Antibody Fv mutations against a PilZ domain-containing protein

The target is a PilZ domain-containing protein from Gammaproteobacteria.

Target sequence: MKFCLALPKAERKLLTPSGTAFALTVDSNTFGYFQTGAPIQWQFTLRVTPQHYVELPDPPRVRQVKEQPDEHWLTIERVENFDGELLKQLITWSYQQAQTL

Starting Fv, with heavy and light chains each numbered sequentially: VH: EVQLVESGGGLVQPGGSLRLSCAASGFTFSDRFIHWVRQAPGKGLEWVASIVASEDVTSYADSVKGRFTISADTSKNTAYLQMNSLRAEDTAVYYCARDPRDLRSRRDSRRNLDYWGQGTLVTVSS VL: DIQMTQSPSSLSASVGDRVTITCRASQSIYNYLAWYQQKPGKAPKLLIYSATSLESGVPSRFSGSRSGTDFTLTISSLQPEDFATYYCQQFSLTTLLYTFGQGTKVEIK

In silico complex, binder last:
Amino acid sequence: MKFCLALPKAERKLLTPSGTAFALTVDSNTFGYFQTGAPIQWQFTLRVTPQHYVELPDPPRVRQVKEQPDEHWLTIERVENFDGELLKQLITWSYQQAQTL
Amino acid sequence: EVQLVESGGGLVQPGGSLRLSCAASGFTFSDRFIHWVRQAPGKGLEWVASIVASEDVTSYADSVKGRFTISADTSKNTAYLQMNSLRAEDTAVYYCARDPRDLRSRRDSRRNLDYWGQGTLVTVSS
Amino acid sequence: DIQMTQSPSSLSASVGDRVTITCRASQSIYNYLAWYQQKPGKAPKLLIYSATSLESGVPSRFSGSRSGTDFTLTISSLQPEDFATYYCQQFSLTTLLYTFGQGTKVEIK
Repeated sequence: MKFCLALPKAERKLLTPSGTAFALTVDSNTFGYFQTGAPIQWQFTLRVTPQHYVELPDPPRVRQVKEQPDEHWLTIERVENFDGELLKQLITWSYQQAQTL
Repeated sequence: EVQLVESGGGLVQPGGSLRLSCAASGFTFSDRFIHWVRQAPGKGLEWVASIVASEDVTSYADSVKGRFTISADTSKNTAYLQMNSLRAEDTAVYYCARDPRDLRSRRDSRRNLDYWGQGTLVTVSS
Repeated sequence: DIQMTQSPSSLSASVGDRVTITCRASQSIYNYLAWYQQKPGKAPKLLIYSATSLESGVPSRFSGSRSGTDFTLTISSLQPEDFATYYCQQFSLTTLLYTFGQGTKVEIK
């Protein structure tokens, strides 16, 4: 989450009163979602390239969001366990797409 | 029974073009990865390209990028490798191979090639 | 980007010997590593997937193991039909590319 908020004009929008879900936005366009349940385990959802959309899924650890298939969203089930350098690259791309909307 | 049959190999001059086919049977490949892998005479295996037809997603090794194009015709259950600007170093047996991942499945995590064709020889020589 | 260094390039062993072949990745590739056997004039055959999982129909004398970026194929008791060349293959989440090792030719004494 700290990396996301360091991006220019990035904002966090609370989606639940309990603080269990957040949207990350730039210019009111969403580039990521954080979500947790009980016990606390942060999932992170972001847009990815078509190549990442077909190659990165590794269920249940990384899965496709099928409800919006043309938008190429992936969910990382335990974001703290994901490769940090790859994650920063993915977030930067998703953020850049949200800027061009 | 899963089968992959390559065809279209032959002798071609440097700078020429050739199109390989990979006919699949025993499965529908639209939501699967199909790969091309080549092997120069007396040498090791080299991954060339892959496609997932349902998403129109392709990937290429650097050695062939810009010269080779992978494509698919899902109505014929067939993948193609269009090879342009051929060089002597492209001489190899070309295999097509199946990746066990199916995009309809939400449980497959493997990144390997479980079925291979017999290969087709491409010779690039003057 | 990701280099696979396979060793040895060849070896000679007797029937019944324990044979070990190693592939080293130049950076982390998670468990996306497979082992293949190829006999002369034939297409490769999958032996091990996901670093350690035995493919269906492959004899139990074949096994895969991992220590960090070092991956090992072991044949616990070499058989005459195991004369072949063995390849590792990786997939990188960083590059989205597939890469084979250089191969190991196993010769029966």

All structures and binding effects described here were computed, and none was measured.

Trial 1 made heavy E55I in the starting design, the first template, where the glutamate lay against target Val54. The mutation was predicted to be neutral and was not kept. Isoleucine touched target Tyr53 as well as Val54, so the position seemed to accept either a charged or a nonpolar side chain.

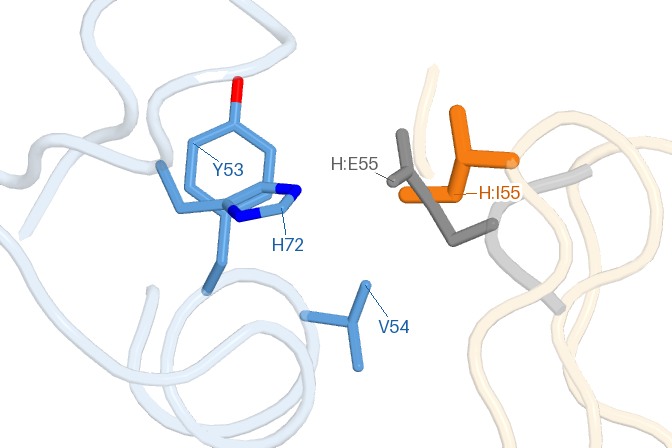
Heavy E55I near target Tyr53, Val54 and His72, with the old side chain gray, the new one orange and target residues blue. These views use one predicted model apiece and draw its polar contacts as dashes; only those that persist from model to model count as bonds in the text.

Trial 2 tried heavy V57Y, replacing a CDR-H2 valine that touched target Pro50, Gln51 and Val54. It came out level in the prediction, and the template stayed. Tyrosine gave up Pro50 but hydrogen-bonded to target Glu55, perhaps an even trade.

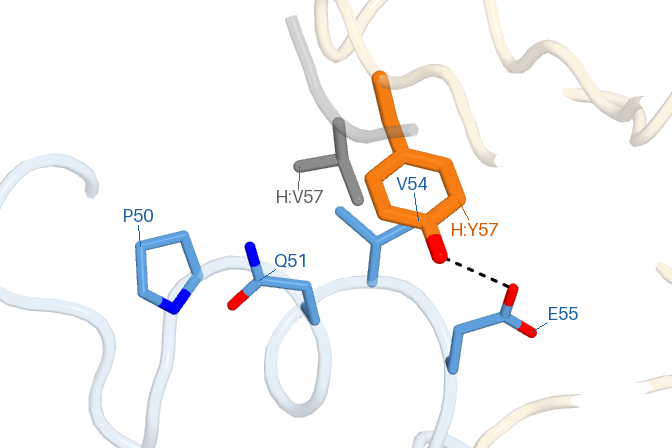
Heavy V57Y with target Pro50, Gln51, Val54 and Glu55.

Trial 3 combined heavy R106Y and light L93M. The CDR-H3 arginine only grazed target Pro59, while the CDR-L3 leucine rested on target Leu56 and Leu86. The pair came out ahead in the prediction and became the template. Tyrosine hydrogen-bonded to the backbone of target Val54 and lay against Pro57, Pro59 and Gln64, while methionine kept the leucine's partners. Aromatic rings pack well on prolines, but neither mutation could be credited alone.

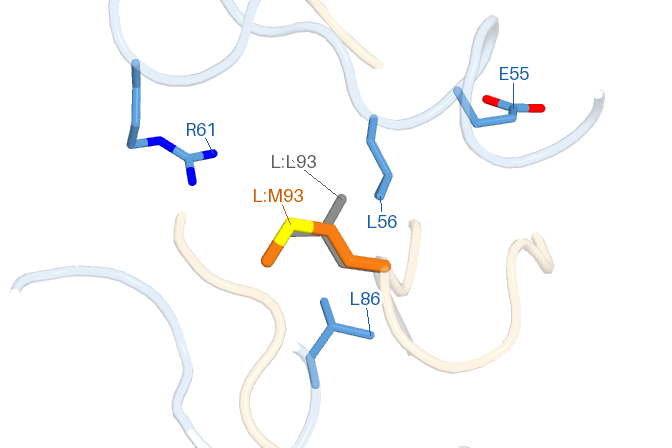
Light L93M with target Glu55, Leu56, Arg61 and Leu86.

Trial 4 made heavy Y106V, removing that ring from target Val54, Pro57, Pro59 and Gln64. The swap was predicted to be harmless, though it was not adopted. Valine touched only Pro59, suggesting that the tyrosine's wider contacts were dispensable.

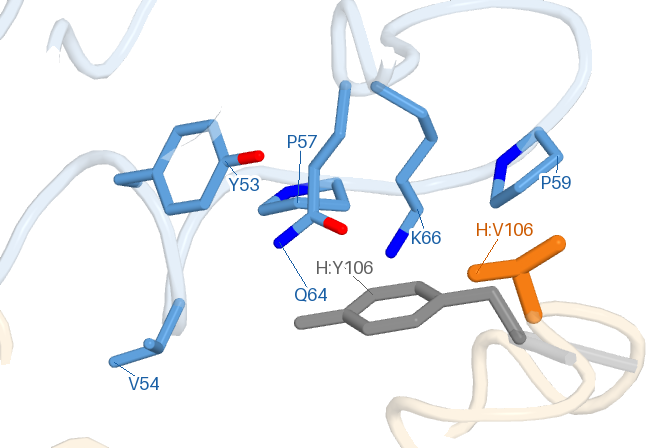
Heavy Y106V with target Val54, Pro57, Pro59 and Gln64.

Trial 5 put light M93R at the position facing target Leu56 and Leu86. The result was a large predicted loss, and methionine stayed. The variant could not be placed reliably on the target, probably because a charged group is costly to bury against leucines.

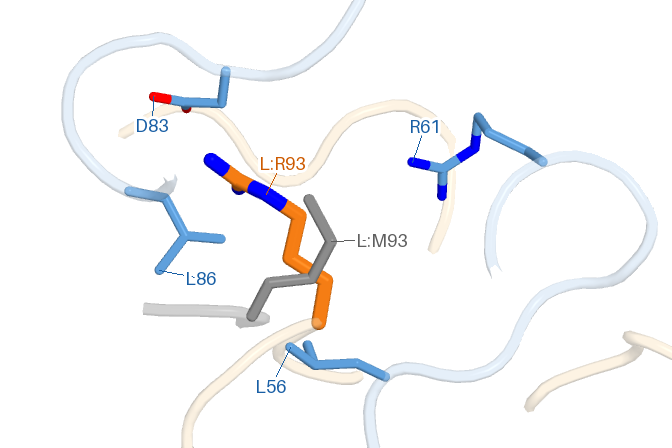
Light M93R with target Leu56, Arg61, Asp83 and Leu86.

Trial 6 tested light F91L, at a CDR-L3 phenylalanine lying against target Glu55. It was predicted to be strongly deleterious and was dropped. No dependable binding arrangement emerged. Leucine is also hydrophobic, so the ring's size or flat shape may have mattered.

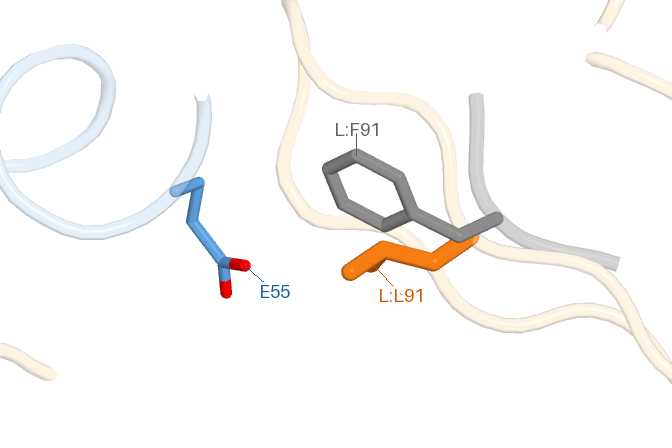
Light F91L with target Glu55.

Trial 7 paired heavy R111L with light T94I. The arginine hydrogen-bonded to the backbone of target Glu55, Leu56 and Pro57, and the threonine just brushed target Leu86 and Gln89. This variant fell far behind in the prediction and was discarded. Its placement was uncertain. Leucine's side chain cannot donate hydrogen bonds to backbone carbonyls, a plausible cause, although T94I may have contributed.

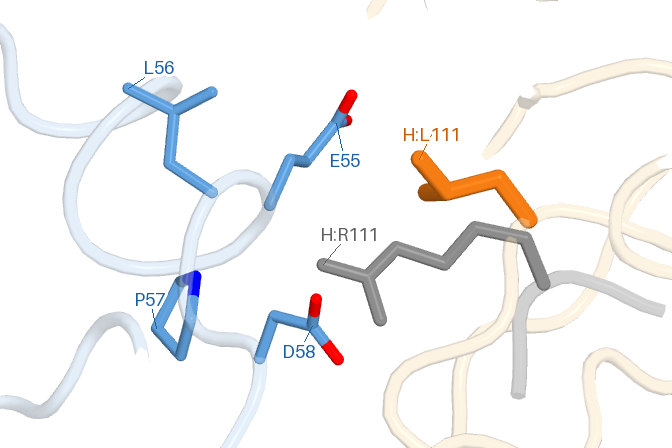
Heavy R111L with target Glu55, Leu56, Pro57 and Asp58.

Trial 8 made light Y32D, at a CDR-L1 tyrosine that hydrogen-bonded to target Asp58 and Arg61. The predicted effect was neutral, leaving the template unchanged. Aspartate made no lasting contact. Other contacts shifted, and a new salt bridge from heavy Arg111 to target Glu55 may have helped compensate.

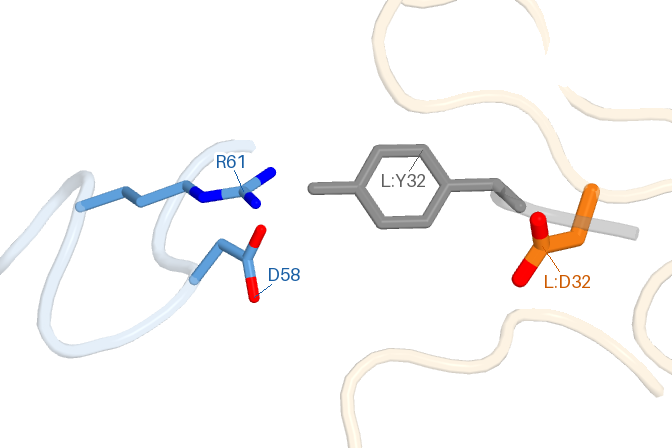
Light Y32D with target Asp58 and Arg61.

Trial 9 combined light F91A and light L96I. The phenylalanine touched target Glu55, and the leucine touched target Gln51, His52 and Glu55. Together the mutations were predicted to be very harmful, and neither was kept. No reliable complex was obtained. That fitted a need for the ring at light 91, as with F91L, but left the effect of L96I unknown.

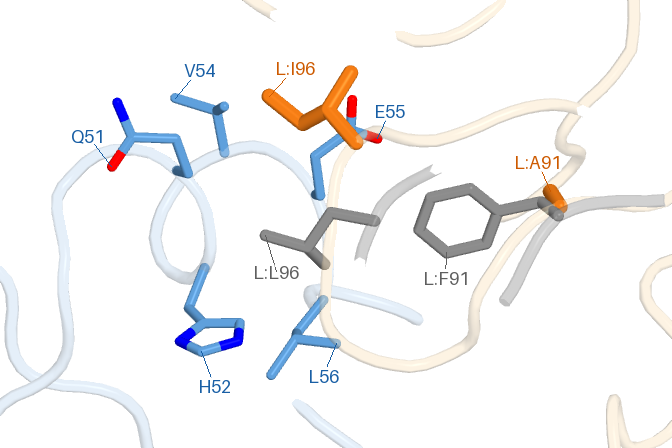
Light F91A and L96I with target Gln51, His52 and Glu55.

Trial 10 tried heavy F29L, at a CDR-H1 residue with no lasting target contact. It gave a predicted gain and joined the template. Leucine made no lasting contact either, so the interface contacts did not explain the result.

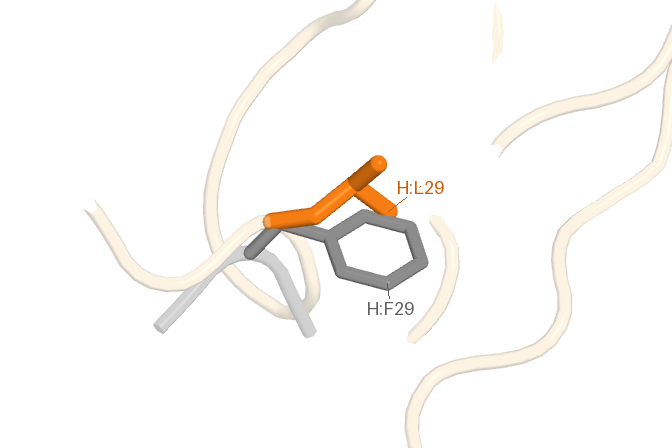
Heavy F29L, with no target residue near enough to draw.

Trial 11 made heavy L103S and heavy R111D. The leucine touched target Val54 and hydrogen-bonded through its backbone to target Lys66, while the arginine held the backbone of target Glu55, Leu56 and Pro57. A large predicted loss followed, and the template stood. The modelled placement was again unreliable. Aspartate would put a negative charge near carbonyl oxygens and target Glu55 and Asp58, though the lost leucine could also have mattered.

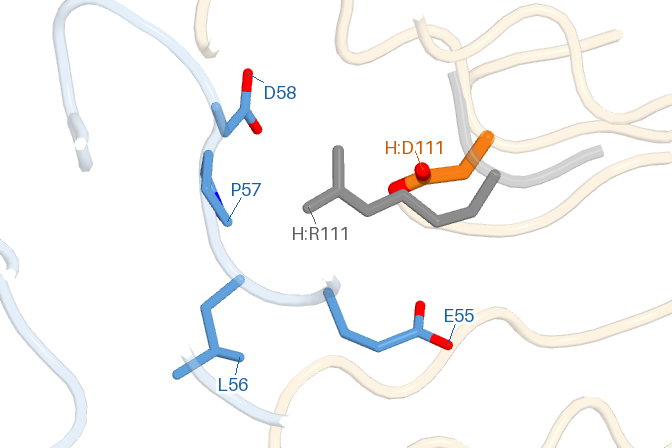
Heavy R111D with target Glu55, Leu56, Pro57 and Asp58.

Trial 12 repeated heavy V57Y on the updated template, where the valine still touched target Pro50, Gln51 and Val54. It came out far behind in the prediction and was set aside. The Fv sat differently, with the tyrosine against target Pro59 and Pro60. The loss probably reflected that rearrangement, whose cause the contacts did not reveal.

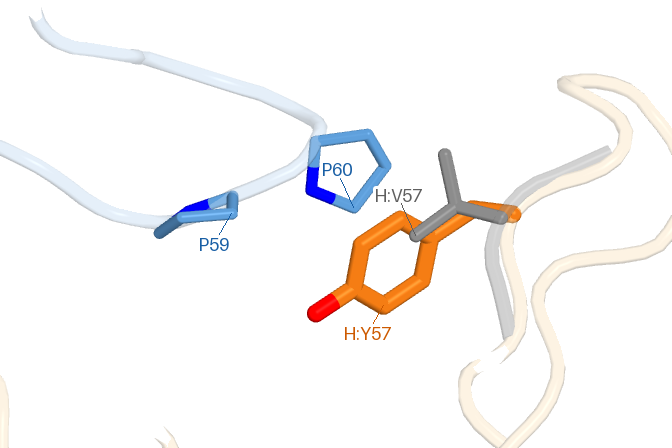
Heavy V57Y with target Pro59 and Pro60.

Trial 13 tested heavy R104P, at a CDR-H3 arginine with no persistent target partner. Predicted to be beneficial, it was carried forward. The proline's backbone hydrogen-bonded to target Lys66, taking over from heavy Leu103. Leu103 also left target Val54, and heavy Val57 left target Pro50. Proline may have steadied the loop, and removing a positive charge near the lysine may have helped.

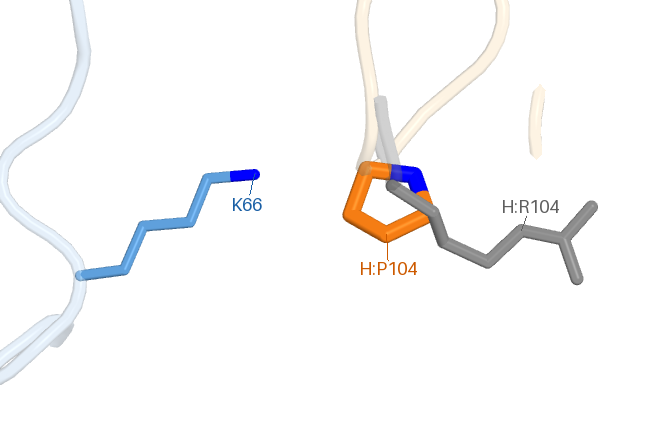
Heavy R104P with target Lys66.

Trial 14 returned to heavy V57Y, with the valine now touching only target Gln51 and Val54. The mutation was predicted to be helpful and entered the template. Tyrosine kept both partners and added packing and a hydrogen bond with target Glu55, although light Tyr30 lost its hydrogen bond to target Arg61. With no Pro50 contact left to give up, the trade may have been better. Only R104P separated this from trial 12, so the background appeared to matter.

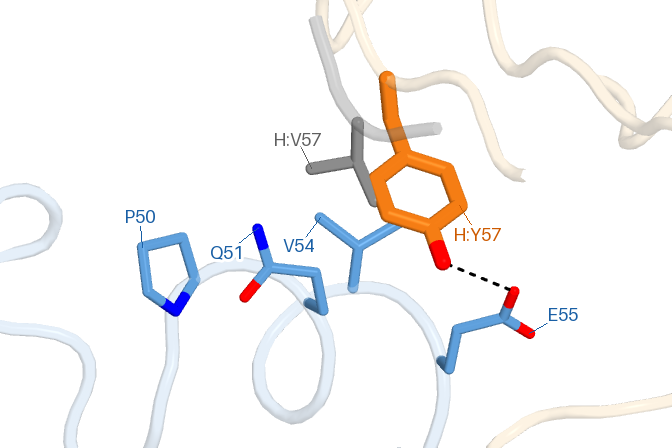
Heavy V57Y with target Pro50, Gln51, Val54 and Glu55.

Trial 15 paired light Y30K and light M93W. The tyrosine lay against target Arg61, and the methionine against target Leu56 and Leu86. The prediction put this variant far behind, so both were left out. Tryptophan additionally reached target Val62 and Phe82, but lysine found no lasting partner, and light Tyr32 lost its packing on target Asp58 and its hydrogen bond to Arg61. Charge repulsion from Arg61 or crowding by tryptophan could have been responsible.

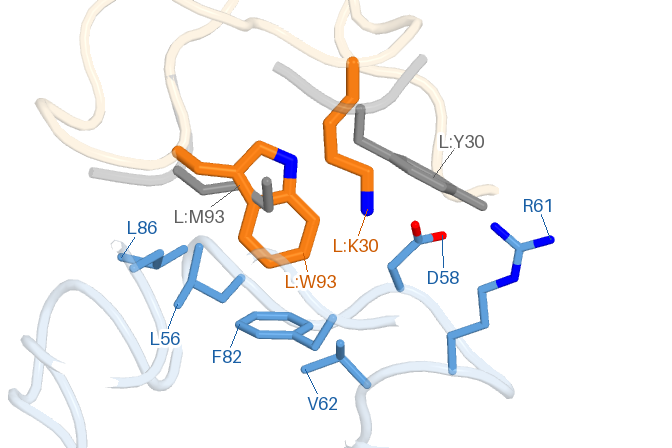
Light Y30K and M93W with target Leu56, Asp58, Arg61, Val62, Phe82 and Leu86.

Trial 16 made light G the replacement for that same tyrosine on target Arg61, the single mutation light Y30G. It was predicted to be harmful and was not kept. Glycine made no lasting contact, and light Tyr32 no longer packed against target Asp58. The ring at light 30 probably both covered the arginine and supported its neighbor.

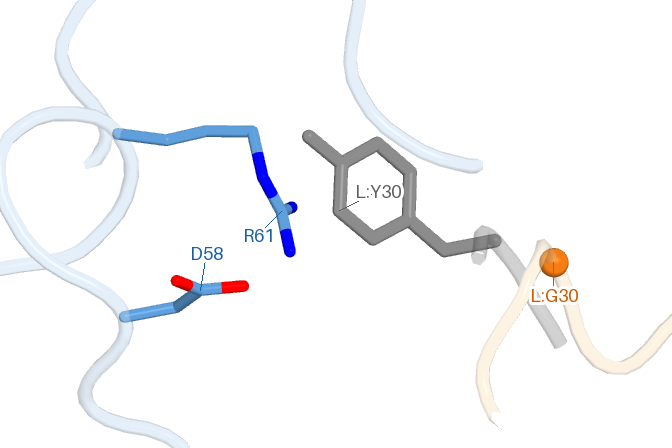
Light Y30G with target Asp58 and Arg61.

The best design was the template from trial 14, carrying heavy F29L, V57Y, R104P and R106Y and light L93M. It came out far ahead of the start in the prediction, with a confidently modelled interface.

Final sequence: VH: EVQLVESGGGLVQPGGSLRLSCAASGFTLSDRFIHWVRQAPGKGLEWVASIVASEDYTSYADSVKGRFTISADTSKNTAYLQMNSLRAEDTAVYYCARDPRDLPSYRDSRRNLDYWGQGTLVTVSS VL: DIQMTQSPSSLSASVGDRVTITCRASQSIYNYLAWYQQKPGKAPKLLIYSATSLESGVPSRFSGSRSGTDFTLTISSLQPEDFATYYCQQFSMTTLLYTFGQGTKVEIK

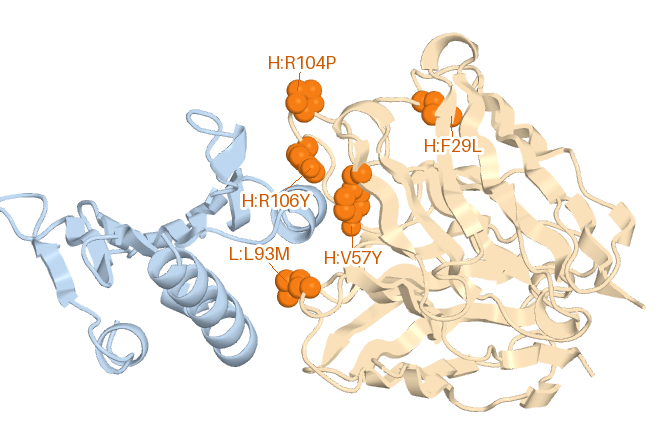
The whole final complex, with the target pale blue, the Fv pale orange and side chains that differ from the start as orange spheres.

For this target, the predictions favored a binder that surrounds Glu55 and follows the adjoining loop. Target Glu55 met a salt bridge from heavy Arg101, hydrogen bonds from heavy Tyr57 and light Tyr98, and packing from heavy Phe33 and light Phe91 and Leu96. Of these, only Phe91 was replaced alone in a position that was aromatic from the start, and it appeared to need its ring. Heavy 111 seemed to want arginine for the target backbone, though it was only changed in pairs. Light 93 suited leucine or methionine against target Leu56 and Leu86, and light 30 favored tyrosine against target Arg61.

The predictions also favored leucine at heavy 29 and proline at heavy 104, with tyrosine at heavy 57 helping only once that proline was present. Heavy 55, heavy 106 and light 32 tolerated the substitutions tried. The predictions argued against a positive charge at light 93, smaller side chains at light 91 or 30, and, less certainly, giving up heavy Arg111.